An arginine stands on one helix of our target, a four-helix bundle copper-binding protein from Pseudomonadota, and offers a binder both a positive charge and a long side chain to lean on. We approach it with an antibody Fv. Every structure and outcome here is computed: we predict binding by judging modelled interfaces, and nothing is measured.

The target: MVLTGYVTIRLCLRLKQTNLRNECETQSAKTIESIDRRKLLIGAGAIVSVASAGAAWGASVHQHQPSYNKQGIIDASIDCIKKGQACVDHCLELFKTGDTSVAECADAVHEMLAICTALSQFASYQSRHLKSLAKVCIDVCQDCENECRKHAEKHAACKACANACANCIEECQKIVG

The starting Fv: VH: QVQLVQSGAELKKPGSSVKVSCKASGYDFEDYRMNWVKQAPGQGLEWIGRINPGRGSTHYNQDFKDKATLTVDKSTNTAYMELSSLRSEDTAVYYCARTYYINLEDWGQGTLVTVSS VL: DIQMTQSPSTLSASVGDRVTITCKASENILRRLSWYQQKPGKAPKLLIYGASKLQTGVPSRFSGSGSGTDFTLTISSLQPDDFATYYCGQSLSIDTTFGQGTKVEVK

Modelled complex:
């Protein structure tokens, strides 16, 4: 198992298995023949490390964190940003026509955009402050949802933003409880 | 304008199941969560769970996750709660309630479920 | 889970009295607290949301205050229609939780 380290390196895939292969063979002094057939042999060790490692003892081939909770917040906050920008753009078009009825909605959406930007980043980096930020985000998104619902019957952008805020509130509620 | 109308009282035997309905009107059913709340005779309010009709996702009070199942029928704007393996302690009035501003703002009239031999 | 504790459990009062009911949360819930009134045989009715905001149609003799963990419902001058059970409920977390209730009854 030695060499352990290096030999294997030559064999290993850099990336996931791809249609192309690289890797993998030393065939230095000798010809590295078509590695394809030997791929397994090559990578194995490697894995070397794993092979060893592992056995496969079932080392979790899915080292992903539980994605649904973290991913839920990330997806919801990004959707809020997307729908919020569209909502603000729509509010500005109404202002250009002299219609200022959505002014409080636009203000609430601006605040929501700021906090959802931070929320998505804190969730992505698993900040130890995520729970505290989520508590504030619930308030900000509730204000935003409230203002946008006032205009949802007339303006699809406001309805979409309100629904995104509601979803973000739920994702925040999952981690503060 | 918002109305939540629940199905009528049910008398059930232990071990059976019951499905309580809550028909919503006066708002966009898919846009707001529907909650279910239990009130046993002489007792306080106990939250059972919530369903998002637009996404179908649910969240349950841990004490009810093996007792209650929440569903919706979007074509009829109706929320359902099914209680399984009924026991005498399941005797209660069950309310549906719509979430608005994260509060339980609109409530159905309640459905009495009585479980007795 | 966020536990909500109401005090007192029962309160005897007369028409015209000032009534105060308290609710404590086991952790900071900001202002995510609501008050509900329930009369016998009827569904609960939302009175106060956001700790202090009156729901439409609620008489101004009702008021709410507090933030964080300590909240208060006040009825400035009790009316015959106000004999009921009152519940606080938090809506910060995904699991909605209620206080155990405070029954306001005739002295």
């Amino acid at each position: 198992m030695v060499l352990t380290g290096y030999v294997t390196i030559r064999l290993c895939l850099r990336l996931k298995q791809t249609n192309l292969r690289n890797e993998c063979e030393t065939q230095s002094a000798k010809t590295i023949e078509s590695i394809d057939r030997r791929k397994l042999l090559i990578g194995a060790g490697a894995i070397v490390s794993v092979a060893s490692a592992g056995a496969a003892w079932g080392a979790s081939v899915h080292q992903h964190q539980p994605s649904y909770n973290k991913q839920g917040i990330i997806d919801a906050s990004i959707d809020c940003i997307k729908k919020g920008q569209a909502c603000v753009d729509h509010c500005l078009e109404l202002f250009k026509t002299g219609d200022t009825s959505v002014a409080e909605c636009a203000d609430a959406v601006h605040e929501m955009l700021a906090i959802c930007t931070a929320l998505s980043q804190f969730a992505s980096y698993q900040s130890r402050h995520l729970k505290s930020l989520a508590k504030v985000c619930i308030d900000v998104c509730q204000d935003c949802e409230n203002e946008c619902r006032k205009h949802a019957e007339k303006h699809a952008a406001c309805k979409a933003c309100a629904n995104a805020c509601a979803n973000c509130i739920e994702e925040c509620q999952k981690i503060v409880g | 304008q918002v109305q939540l109308v629940q199905s009528g009282a049910e008398l059930k035997k232990p071990g059976s199941s019951v499905k309580v309905s809550c028909k919503a009107s006066g708002y966009d059913f898919e846009d707001y969560r529907m909650n279910w709340v239990k009130q046993a005779p002489g007792q306080g309010l106990e939250w059972i769970g919530r369903i998002n009709p637009g996404r179908g996702s649910t969240h349950y009070n841990q004490d009810f996750k093996d007792k209650a199942t929440l569903t919706v029928d979007k074509s009829t704007n109706t929320a359902y709660m099914e209680l399984s393996s009924l026991r005498s302690e399941d005797t209660a009035v069950y309310y549906c309630a719509r979430t608005y501003y994260i509060n339980l703002e609109d409530w159905g009239q309640g459905t009495l479920v009585t479980v007795s031999s | 889970d966020i536990q909500m504790t109401q005090s007192p459990s029962t309160l005897s009062a007369s028409v015209g009295d000032r009534v105060t009911i308290t609710c404590k949360a086991s952790e900071n819930i900001l202002r995510r607290l609501s008050w509900y009134q329930q009369k016998p045989g009827k569904a609960p009715k939302l009175l106060i949301y956001g700790a202090s905001k009156l729901q439409t149609g609620v008489p101004s003799r009702f008021s709410g205050s507090g933030s964080g963990t300590d909240f208060t419902l006040t009825i400035s001058s009790l009316q015959p229609d106000d004999f009921a059970t009152y519940y606080c409920g938090q809506s910060l977390s995904i699991d909605t939780t209620f206080g155990q209730g405070t029954k306001v009854e005739v002295k």

Numbering runs sequentially along each chain. Binder residues carry VH or VL, and the rest belong to the target, including our arginine, R149.

We begin with VH Y32Q and VH N52H, which are predicted to compromise affinity severely. VH Y32, in CDR-H1, rests against R149, while VH N52, in CDR-H2, only grazes N167 and E170. The variant has no reliable placement, so we cannot tell which swap is responsible.

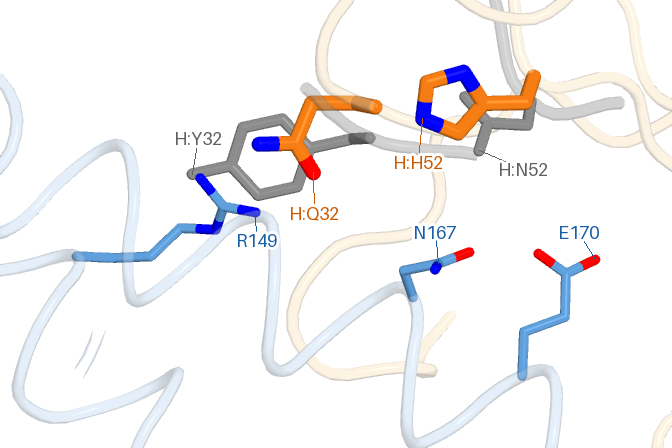
VH Y32Q and VH N52H near R149, N167 and E170, with old side chains gray, new ones orange and target residues blue. Only one of the repeated predictions is pictured each time, with dashes for its possible hydrogen bonds; the text counts only contacts that most of the models share.

Relative to the parent sequence, VH R33Q with VH N52S seems to disfavor complex formation in the model. VH R33 packs on E170 and forms a salt bridge with it. Both new residues hydrogen-bond to E170 instead, and VH R55 takes up a salt bridge there. Perhaps that network cannot replace a well-placed arginine.

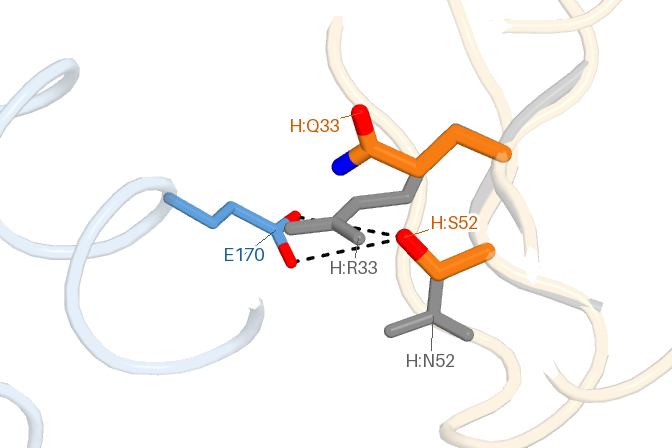
VH R33Q and VH N52S beside E170, with the old binder laid onto the new pose.

For VH Y32N with VL L92G, we'd expect binding to be far weaker than the parent sequence's. The swaps remove the ring against R149 and the CDR-L3 leucine against V176. No dependable pose emerges, possibly because both patches lose their packing at once.

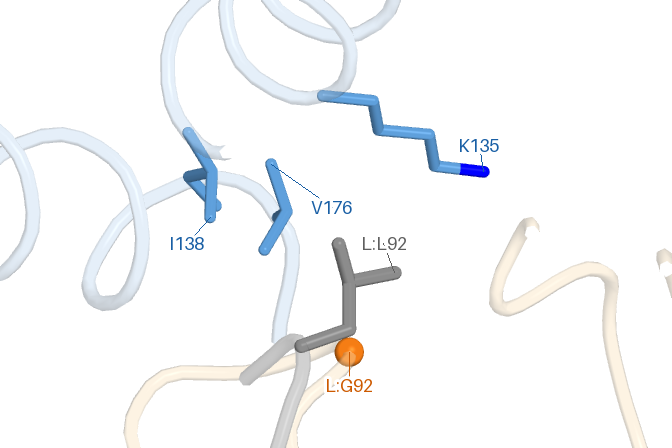
VL L92G near K135, I138 and V176, with the variant laid onto the earlier pose.

It would seem that VH D31F with VL I94F leaves predicted affinity much lower. VH D31 makes salt bridges with R149 and K159 and hydrogen-bonds to N163, which a phenylalanine side chain cannot do. VL I94 lies against E170, Q173 and K174. With both replaced, the model cannot settle on a complex.

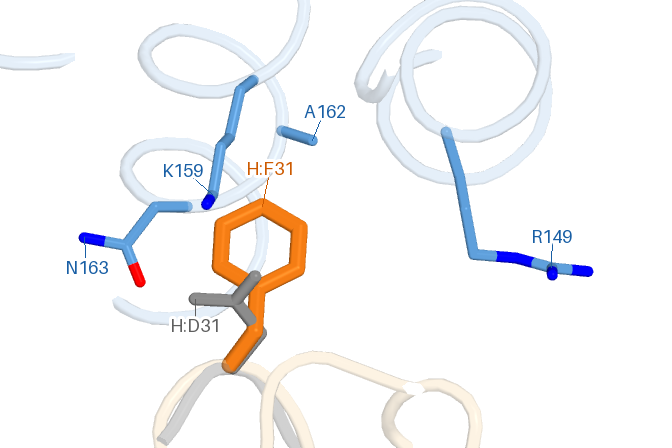
VH D31F among R149, K159, A162 and N163.

VH D31E alone sharply compromises predicted affinity. The charge is the same and the side chain just one methylene longer, yet no trustworthy pose results. I infer that the acid has to be placed precisely among R149, K159 and N163.

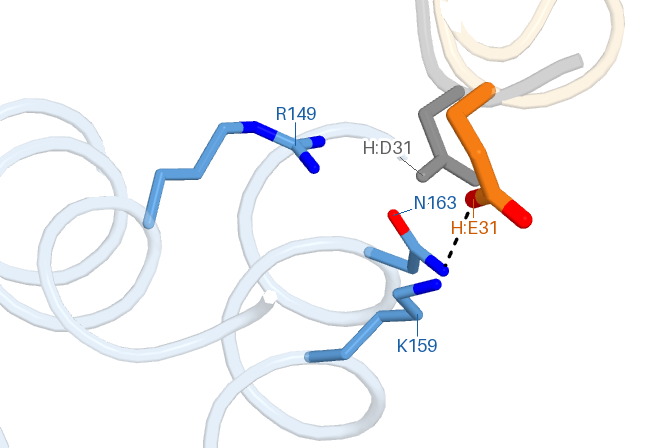
VH D31E beside R149, K159 and N163.

VH Y32D with VL S91D seems to leave modelled complex formation unaffected. VH D32 has no lasting contact, but VH Y100 gains a hydrogen bond to R149, so the lost tyrosine is dispensable here. VL D91 keeps the hydrogen bond to Q173, which comes from the backbone. We stay with the starting sequence.

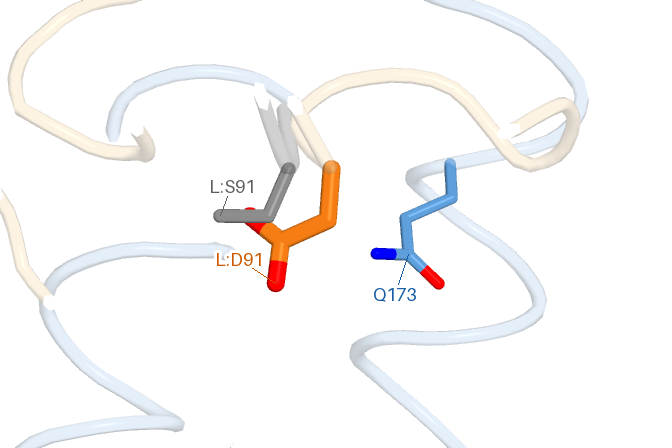
VL S91D next to Q173.

With VL L30R and VL R32Y, both in CDR-L1, we'd expect stronger binding than the parent sequence's. VL R30 packs on K135 as the leucine did, and takes over the D139 salt bridge from VL R32. The new tyrosine lies against I138 and hydrogen-bonds to D139. Moving the charge plausibly frees room for a ring while keeping the acid paired. Both swaps enter the parent sequence.

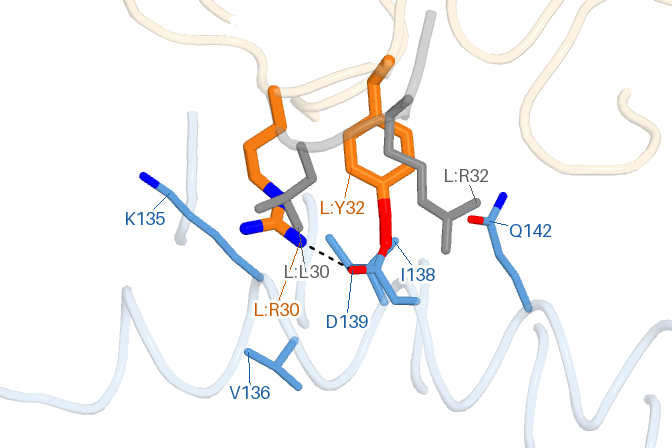
VL L30R and VL R32Y facing K135, I138, D139 and Q142.

It would seem that VH R55K with VL S93D leaves predicted affinity where it was. Lysine, like arginine, only brushes N167, and aspartate sits against G177 as serine did. Elsewhere, VH Y101 loses its hydrogen bond to N146 without evident cost. Neither swap is kept.

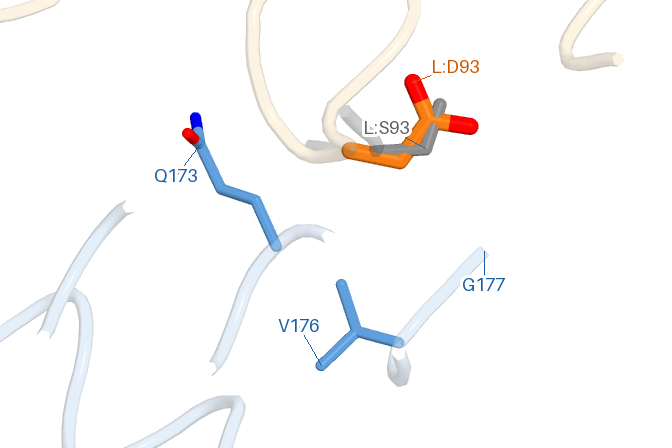
VL S93D near Q173, V176 and G177.

The CDR-H3 swaps VH Y101R and VH I102L boost predicted affinity. The arginine gives up the tyrosine's hydrogen bonds to Q142 and N146 and scarcely reaches either. The leucine keeps the packing on Q142 and extends it to I169. That nonpolar contact may explain the gain, though the swaps arrive together. We carry both forward.

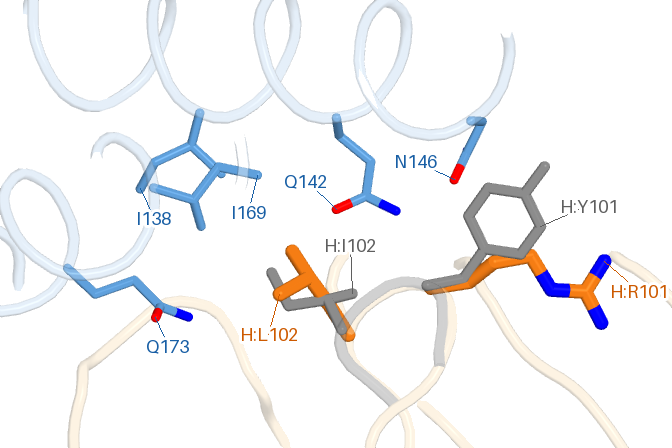
VH Y101R and VH I102L near Q142, N146 and I169, with the old binder laid onto the new pose.

Relative to this parent sequence, VH D31Y with VL E27D seems to disfavor the modelled complex. Tyrosine keeps the backbone hydrogen bond to R149 and packs on K159 and N163, but forfeits the K159 salt bridge and the N163 hydrogen bond. VL D27 loses a faint touch on K131. Aspartate's polar fit at VH 31 probably matters, although the contacts don't explain why tyrosine retains a pose when glutamate, in an earlier background, does not.

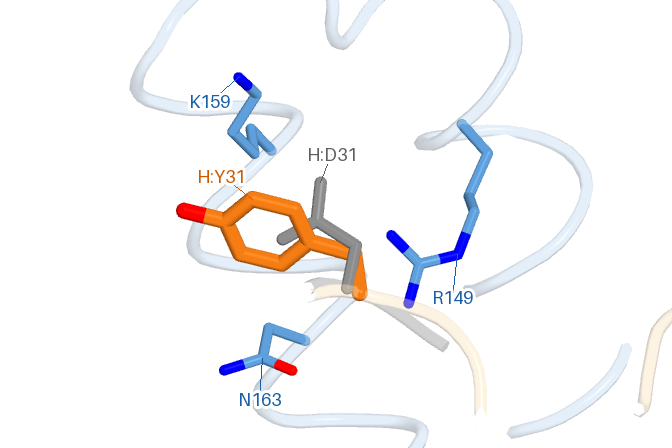
VH D31Y against R149, K159 and N163.

For VH T99L, we'd expect binding on par with the parent sequence's. Neither side chain at this CDR-H3 position engages the target consistently, and threonine stays.

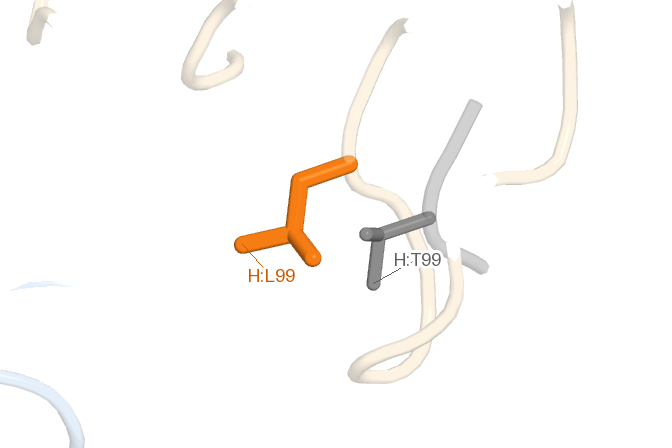
VH T99L, with no target residue close enough to draw.

It would seem that VH L102R with VL E27T leaves computed affinity lower. Arginine still packs on Q142 and I169 and adds a hydrogen bond to Q142, while VL T27 loses the slight K131 contact. Elsewhere, hydrogen bonds to the backbones of D139 and Q173 disappear as others form. A charge beside nonpolar I169 may be costly, but neither swap is isolated.

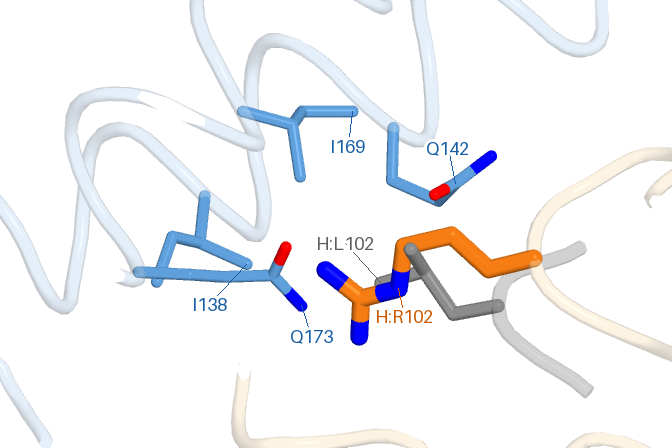
VH L102R among I138, Q142, I169 and Q173.

VH H59Y with VH L102V is predicted to spare affinity. The smaller valine keeps Q142 but lets go of I169. The pose shifts, the CDR-H2 tyrosine reaches K174 where histidine had no stable contact, and VH R50 pairs with E170. Gains and losses may cancel, and the parent sequence stands.

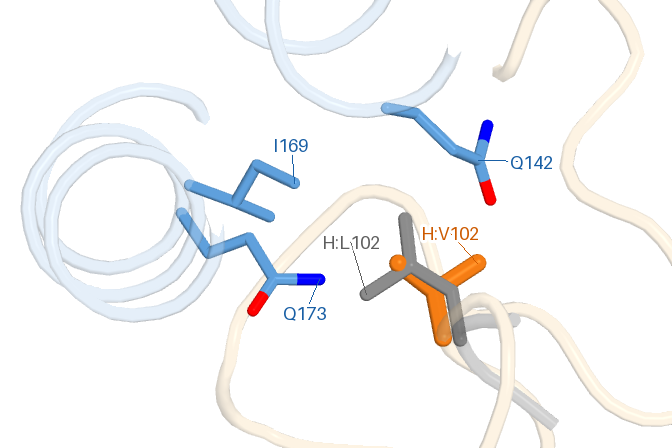
VH L102V near Q142, I169 and Q173, with the old binder laid onto the new pose.

Relative to the parent sequence, VL L92F seems to favor complex formation in the model. Leucine packs only on V176, whereas phenylalanine spans K135, I138 and V176, and its backbone hydrogen-bonds to Q173. VL I94 gives up its own Q173 hydrogen bond and its packing on E170. This single swap earns the credit, probably by covering more nonpolar surface, and joins the parent sequence.

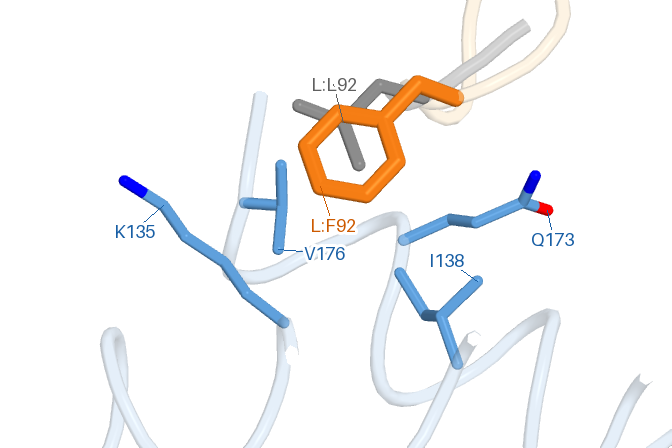
VL L92F among K135, I138, Q173 and V176.

For VH R55H, we'd expect binding to match the parent sequence's. Histidine skims N167 just as arginine does, suggesting that this edge position asks little of its side chain. We keep arginine.

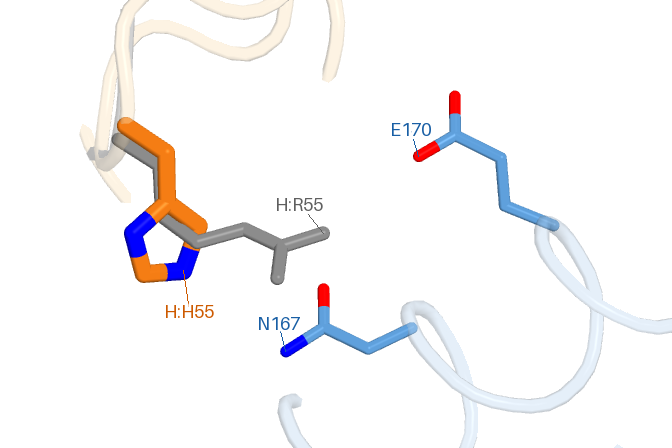
VH R55H near N167 and E170.

It would seem that VH Y100D with VH L102I leaves predicted affinity lower. VH Y100 packs on R149, whereas the aspartate ends up near E145, where the like charges probably repel. Isoleucine holds Q142 but loses I169. The pose shifts, bringing VH R101 against E145 and R149, and VL F92 loses its hydrogen bond to Q173. Either swap could contribute.

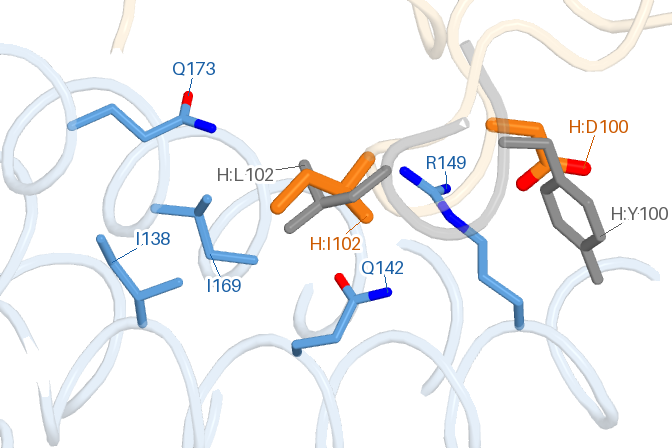
VH Y100D and VH L102I near Q142, R149 and I169.

The best design therefore combines VL L30R, VL R32Y, VL L92F, VH Y101R and VH I102L. It is predicted to bind far better than the start, with a confidently modelled interface.

Its sequence: VH: QVQLVQSGAELKKPGSSVKVSCKASGYDFEDYRMNWVKQAPGQGLEWIGRINPGRGSTHYNQDFKDKATLTVDKSTNTAYMELSSLRSEDTAVYYCARTYRLNLEDWGQGTLVTVSS VL: DIQMTQSPSTLSASVGDRVTITCKASENIRRYLSWYQQKPGKAPKLLIYGASKLQTGVPSRFSGSGSGTDFTLTISSLQPDDFATYYCGQSFSIDTTFGQGTKVEVK

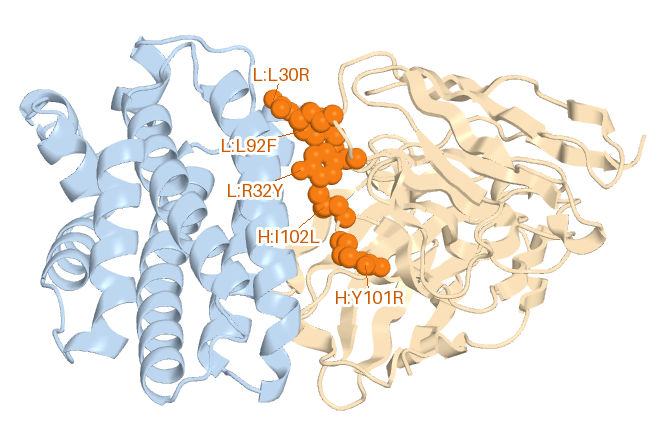
The final complex, target pale blue and binder pale orange, with side chains that differ from the start as orange spheres.

So what does this target want? Around R149, K159 and N163, the predictions favor aspartate at VH 31, supported by VH D28 pairing with K159 and tyrosines at VH 32 and VH 100 against R149. They favor arginines facing the acids: VH 33 at E170, VL 30 at D139 and VL 31 at D143. Across K135, I138, Q142, I169 and V176, they favor rings and nonpolar bulk: tyrosine at VL 32, phenylalanine at VL 92 and leucine at VH 102. Q173 takes backbone hydrogen bonds from CDR-L3, while VH 55 and VH 99 tolerate the swaps tried.

The clearest predicted warning is against replacing VH D31, even with glutamate. More tentatively, since these swaps come in pairs, the predictions discourage glutamine at VH 33, glycine at VL 92, a charge beside I169 and an acid near E145.